Q: The target is a bacterial TerB family tellurite resistance protein, possibly a single domain of it, and the design is an 84-residue minibinder.

Target sequence: MKKSNKSIAGYHLLMLLSSVDGEFSPEEGLKFQEFLADEFPFKIDLDDELDIIATLHPEDWKNHFEFHAQCFYDDSTEDERKSFLEFAKSLIKADEAVTDKEHDYYTMLKKMWKMN

Starting design: SYRRRRRERLKKKAEVLKPQIEEKRREVEEAGGFTPEVEKIFARIYRLYNELISILDSSEELPEIILEYPADIIFAVRLNLQRL

The two are predicted to dock like this:
């Protein structure tokens, strides 16, 4: 897997979190990009990243998530990680009930980033 | 024209989706697997695909930020196909 900067890594993390139970909404994709652009100024074409995520086998999701969580950690500040976690938490809590898989991946992210 | 080339790439990806949806439908029909859950997934796929084609066939120019939306629709269709 190719090392990614915090913006690309963040996109992978959010797309995987939102897709883990199969209910990704295209409107959520726009929210992810707006959040990332506001927090980490960039403008890039994400078509290749979408193709990578769309072709992941389910057995590879955990390793893929861990890889980009590390990439984000290596390229971000503690404040940026806190802001990212708040946004990610708002996405999974805003719907209805947090699924077991969403909770597991969010917890893994907090553990890898040494946050409560 | 980066925007025009990206719109053309998205149209080509959408064209590939239609036969993929139909092949998956045939596979499910031949396996006798049309449950209510599968029907809901197909209904979502067709709704997303029809919206995608409506956007991509529109004569209106799409703003730069709006081109991300059809890309996200394509992803959503592919994700739902994996559930089948």

How does the binder sit?

A: Every structure and binding effect here is computed, and none is measured in a laboratory. The binder's third helix lays F75, A76 and L79 against a patch including target M15, S19, F24 and P26. Beside it, binder R78 pairs with target D51. From the first helix, binder Y2, R6, R9 and K13 meet the target's acidic D45, D47 and D51.

Q: What does the binder mutation R78Q do?

A: It gives a predicted loss. R78 forms a salt bridge with target D51 and rests against A54. Glutamine is shorter and neutral, so it cannot supply that charge pairing, and the mutant's placement is uncertain.

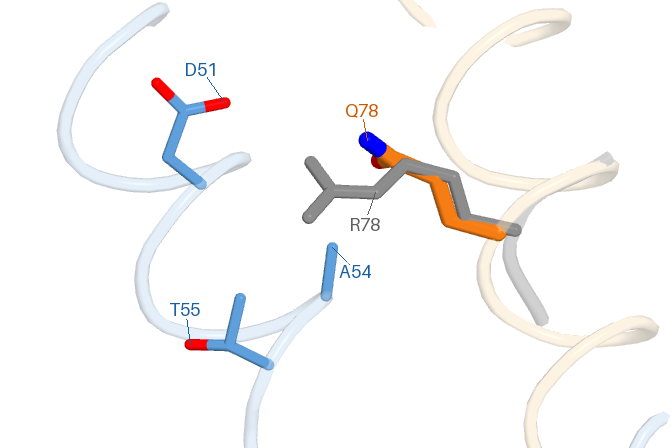
R78Q beside target D51, A54 and T55, with the old side chain gray, the new one orange and target residues blue. Dashes in these pictures mark polar contacts in a single prediction; the text follows the consensus of the predictions, so the two can differ.

Q: And R78M?

A: The predicted loss is large. Methionine is long and flexible but offers the target's D51 no charge. No reliable binding arrangement emerges.

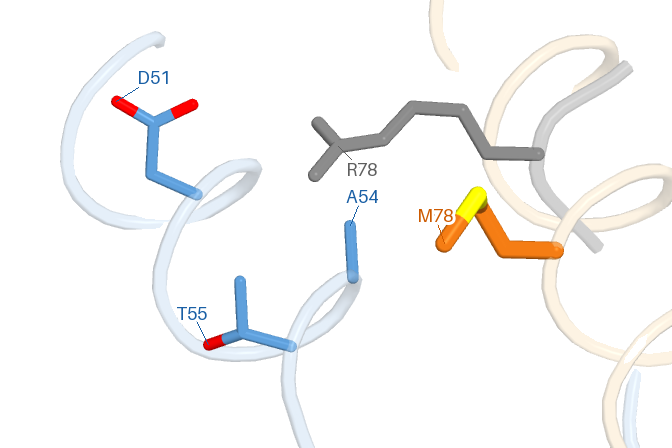
R78M with target D51, A54 and T55.

Q: What about Y2H, in the first helix?

A: A large loss is predicted. Y2 lies against target D45 and hydrogen-bonds to it. Histidine's shorter reach may not suffice, though the mutant's position is too uncertain to tell.

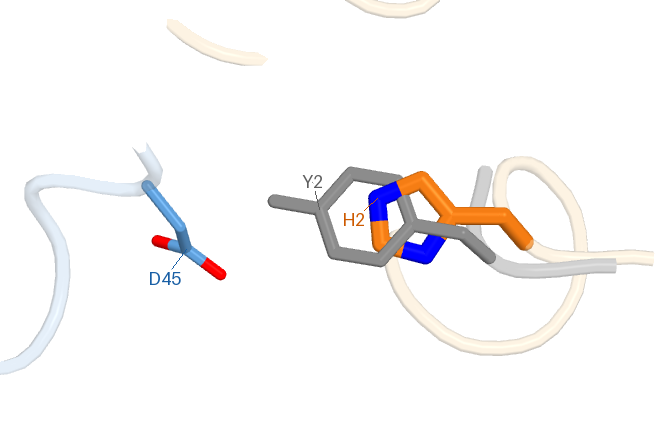
Y2H, laid onto the earlier design's pose, with target D45.

Q: How does K11L fare?

A: It brings a predicted gain and becomes the running best. Neither lysine nor leucine touches the target consistently here, so contacts don't explain it. Leucine favors helices and might steady the binder's first one.

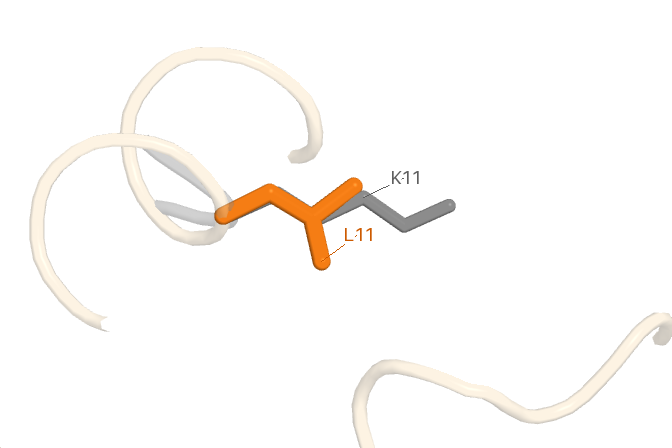
K11L, with no target residue close enough to draw.

Q: With K11L carried forward, what does R78N do?

A: The result is a predicted loss. Asparagine gives up the contacts with target D51 and A54. Binder Q82 also loses its hydrogen bonds to the target backbone at A54 and L56, and binder E68 comes near the like-charged target D45. Binder L79 gains contact with target F24, apparently too little to compensate.

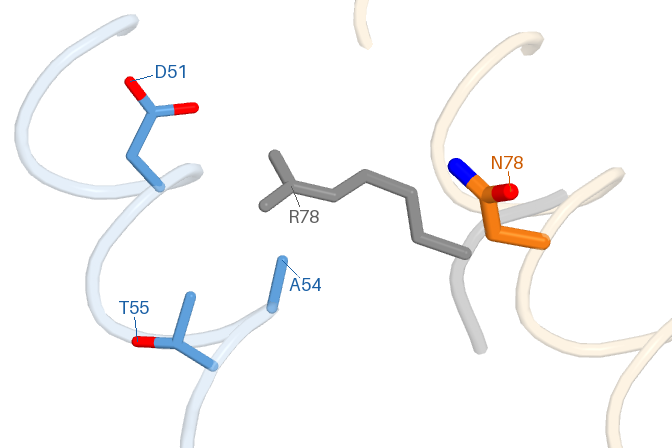
R78N with target D51, A54 and T55.

Q: What happens with A76V?

A: This mutant suffers a large predicted loss. A76 nestles against target F24 and P26, whereas the valine version finds no dependable fit. Branching next to the backbone may suit this snug helical site poorly.

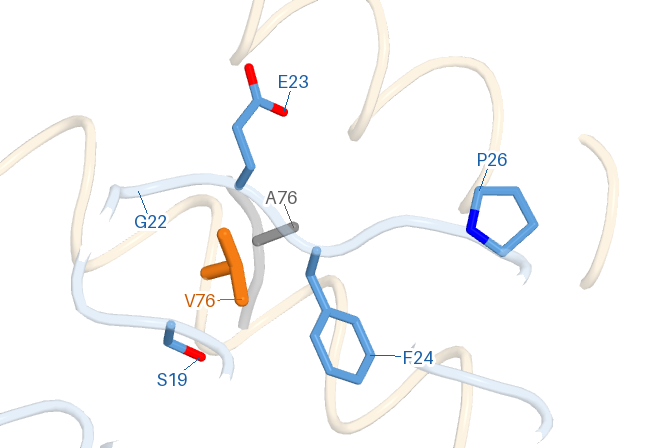
A76V with target S19, G22, E23, F24 and P26.

Q: And K13L?

A: It comes out as a large predicted loss. K13 makes a salt bridge with target D51, which leucine cannot form, and the complex is no longer clearly defined.

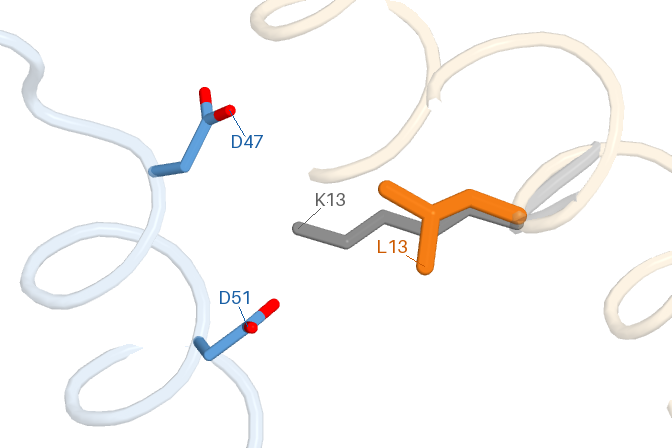
K13L, laid onto the earlier design's pose, with target D47 and D51.

Q: What does Y2K give?

A: A large predicted loss. Lysine might seem a natural partner for target D45, but replacing the tyrosine that hydrogen-bonds to it leaves the docking unresolved. Opposite charge alone seems insufficient.

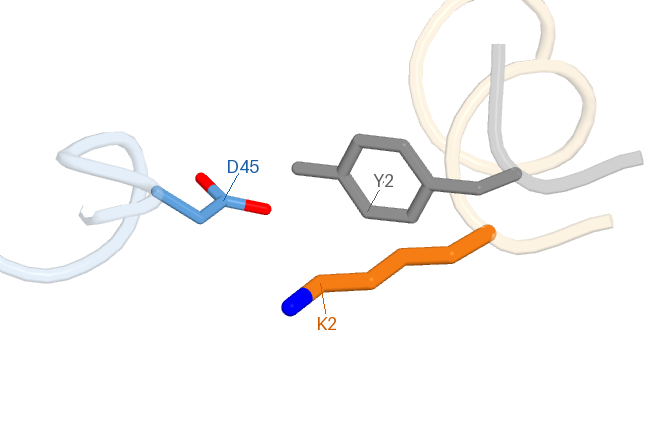
Y2K, laid onto the earlier design's pose, with target D45.

Q: How about R78L?

A: The prediction is a large loss. Leucine could in principle cover target A54, but it would put a greasy group beside D51 in place of a salt bridge. The binder's location becomes doubtful.

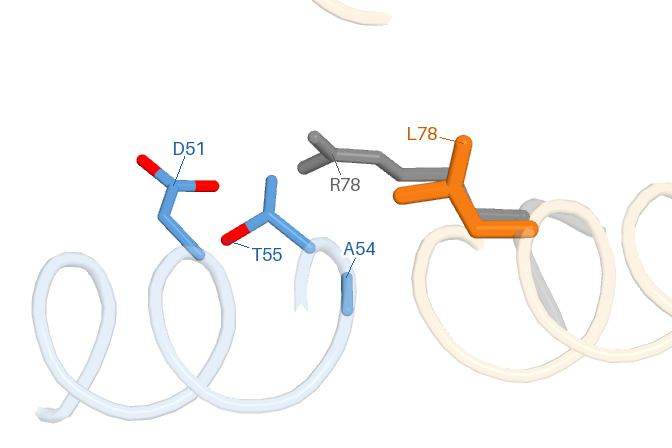
R78L, laid onto the earlier design's pose, with target D51, A54 and T55.

Q: What comes of K13H?

A: It causes a large predicted loss, with no trustworthy arrangement. Histidine is shorter than lysine and mostly neutral. Like leucine, it probably fails to replace the positive charge facing target D51.

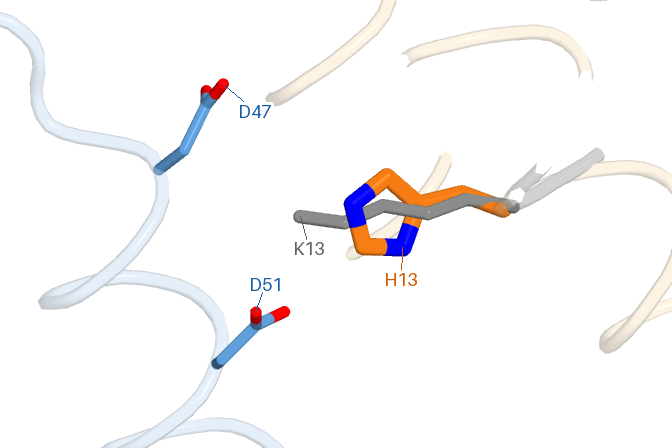
K13H, laid onto the earlier design's pose, with target D47 and D51.

Q: What does A76W do?

A: A loss is predicted. Tryptophan keeps alanine's contact with target F24, leaves P26, reaches M15 and F32, and hydrogen-bonds to S19. The binder shifts and makes new contacts elsewhere, but its K13 loses target D51, its L48 loses P26 and its E68 loses Q33. Making room for the ring seems to cost more than it returns. Valine fares worse, so size alone is not the explanation.

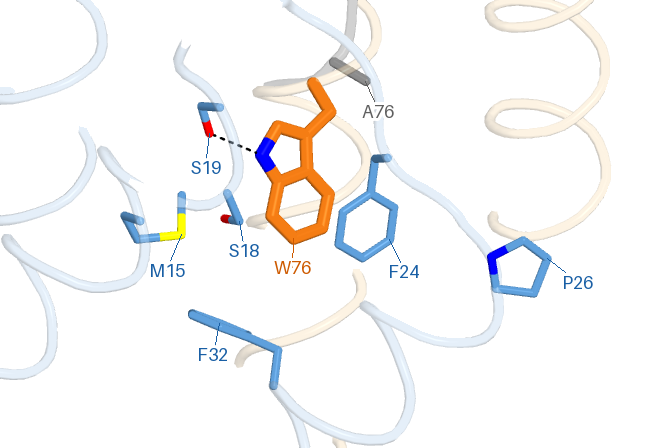
A76W with target M15, S18, S19, F24, P26 and F32.

Q: And Y2R?

A: That is a predicted loss, though milder than with histidine or lysine. Tyrosine's hydrogen bond to target D45 goes, and arginine finds no lasting partner. Binder L79 picks up target F24. All three replacements suggest that tyrosine's shape and hydroxyl matter.

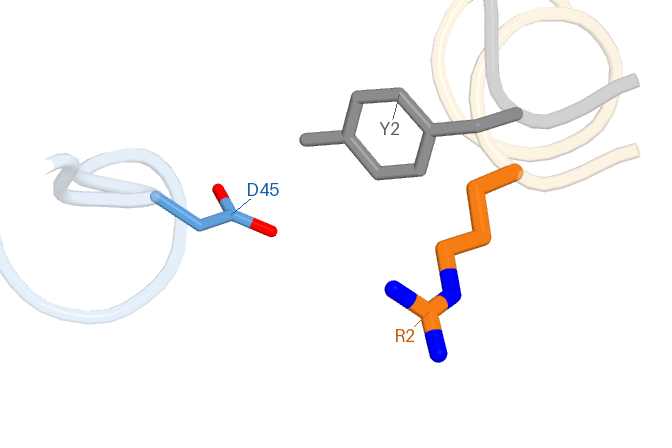
Y2R with target D45.

Q: How does F75M turn out?

A: The mutant shows a large predicted loss. F75 sits among target M15, F24, L50, I53 and A54. Methionine is hydrophobic too, but probably fills this pocket less well than a flat, rigid ring, and no clear binding mode appears.

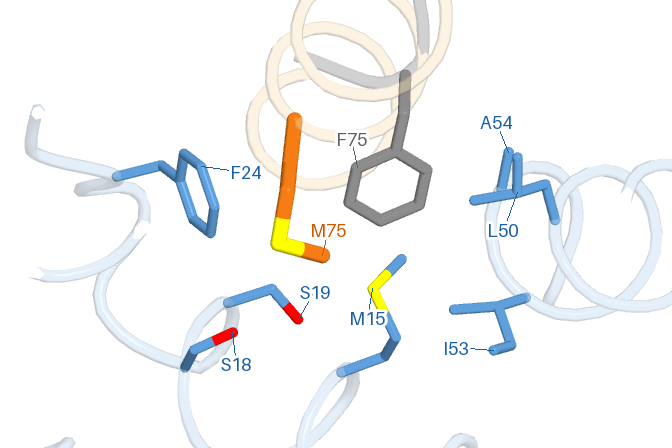
F75M with target M15, S18, S19, F24, L50, I53 and A54.

Q: What about R78G?

A: It produces a large predicted loss and an uncertain placement. Glycine removes the side chain that meets target D51 and A54, and may loosen the helix. Every replacement here lacks the positive charge, with the polar amides costing least.

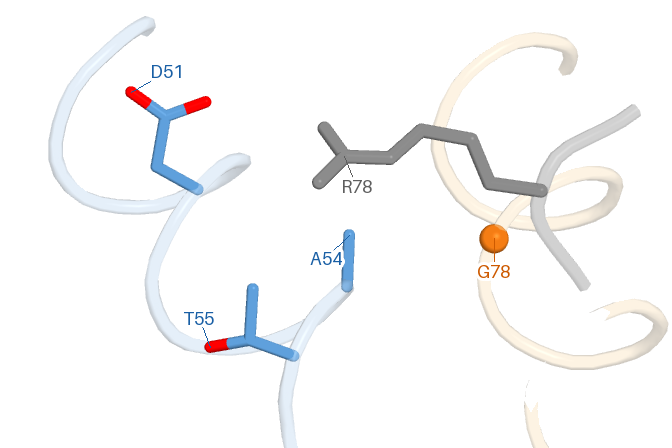
R78G with target D51, A54 and T55.

Q: What is the effect of D72N?

A: A predicted gain, making this mutant the running best. Asparagine keeps aspartate's contacts with target F24, P26 and G29 and adds a hydrogen bond to the P26 backbone. Its amide can donate to a carbonyl, which a charged aspartate cannot. Shedding a negative charge against an acidic target may also help.

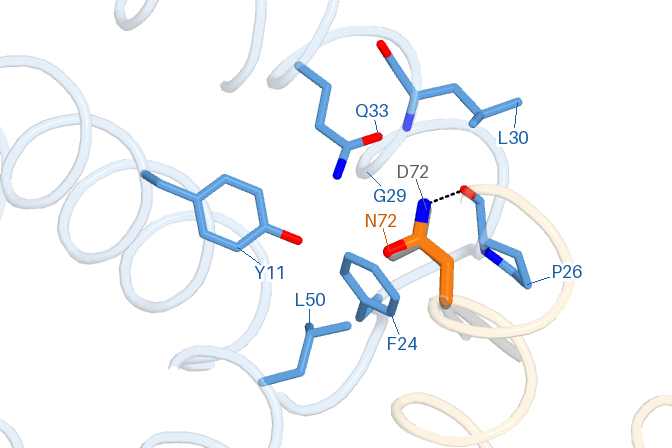
D72N with target Y11, F24, P26, G29, L30, Q33 and L50.

Q: On top of K11L and D72N, what does F75Q do?

A: The predicted outcome is a large loss. A polar amide replaces the ring in the target's pocket around M15, F24 and L50, and the binder has no well-supported position. As with methionine, the aromatic packing is probably missed.

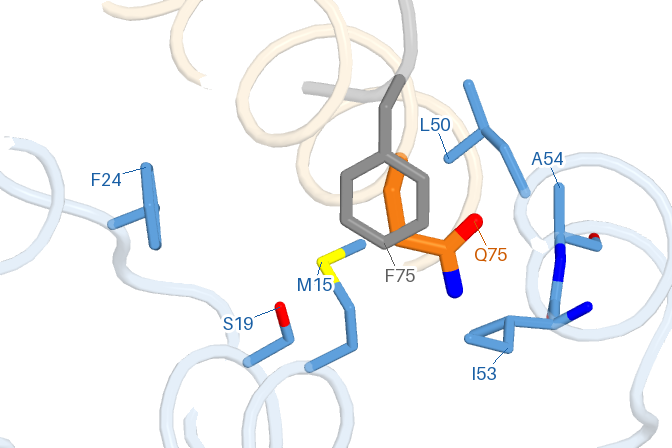
F75Q with target M15, S19, F24, L50, I53 and A54.

Q: And N80G?

A: It yields a predicted gain and is kept in the running best. Neither residue holds a regular contact with the target, but other contacts rearrange. Binder R6 and L79 now touch target D45 and G22 respectively, and binder R44 hydrogen-bonds to the F24 backbone. Meanwhile binder R9, L48 and N72 let go of target D47, P26 and G29, in that order. Glycine may let the helix end settle differently, but these trades don't clearly explain the gain.

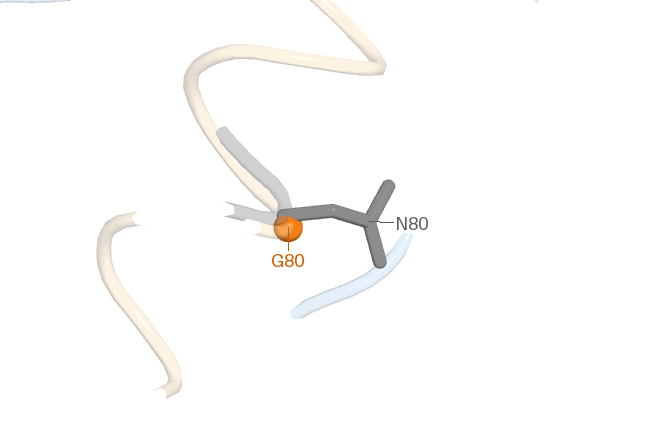
N80G, with no target residue close enough to draw.

Q: What does A71L do?

A: It leads to a large predicted loss. Alanine only grazes target D47 and L50, while leucine presses against both and L46. Binder R9 regains target D47 and binder N72 hydrogen-bonds to Q33, but binder Y2 and R6 lose their packing against target D45, and binder E68 leaves Q33. The added bulk may wedge those contacts apart.

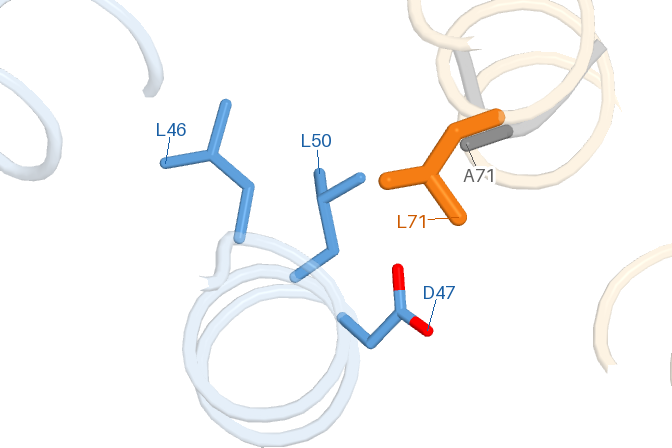
A71L with target L46, D47 and L50.

Q: Which design is best overall?

A: The one combining K11L, D72N and N80G, a large predicted gain over the start, with a confidently modelled interface.

Final design: SYRRRRRERLLKKAEVLKPQIEEKRREVEEAGGFTPEVEKIFARIYRLYNELISILDSSEELPEIILEYPANIIFAVRLGLQRL

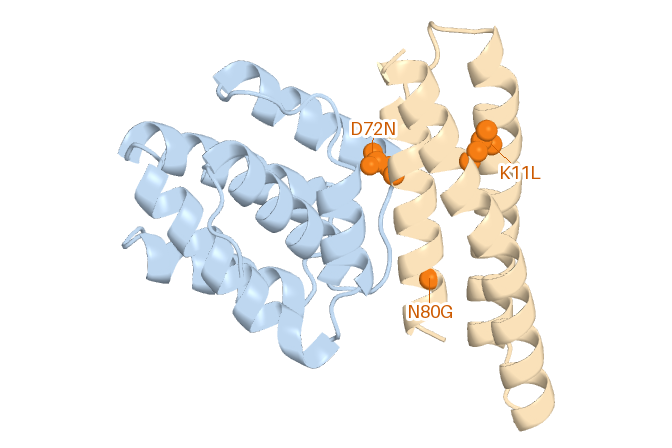
The whole final complex, with the target pale blue, the binder pale orange and the side chains that differ from the start as orange spheres.

Q: What does this target want from a binder?

A: The predictions favor a hydrophobic anchor flanked by well-placed polar partners. On the binder, that means phenylalanine at 75 for the pocket around target M15, F24 and L50, arginine at 78 and lysine at 13 for target D51, and tyrosine at 2 for target D45. Asparagine at 72 suits the target's P26 backbone. Away from direct contact, leucine at 11 and glycine at 80 are favored, for less certain reasons.

The predictions argue against neutralizing either partner of target D51, replacing the rings at binder positions 2 and 75, or enlarging the alanines at 71 and 76, where extra contacts can come at the expense of existing ones.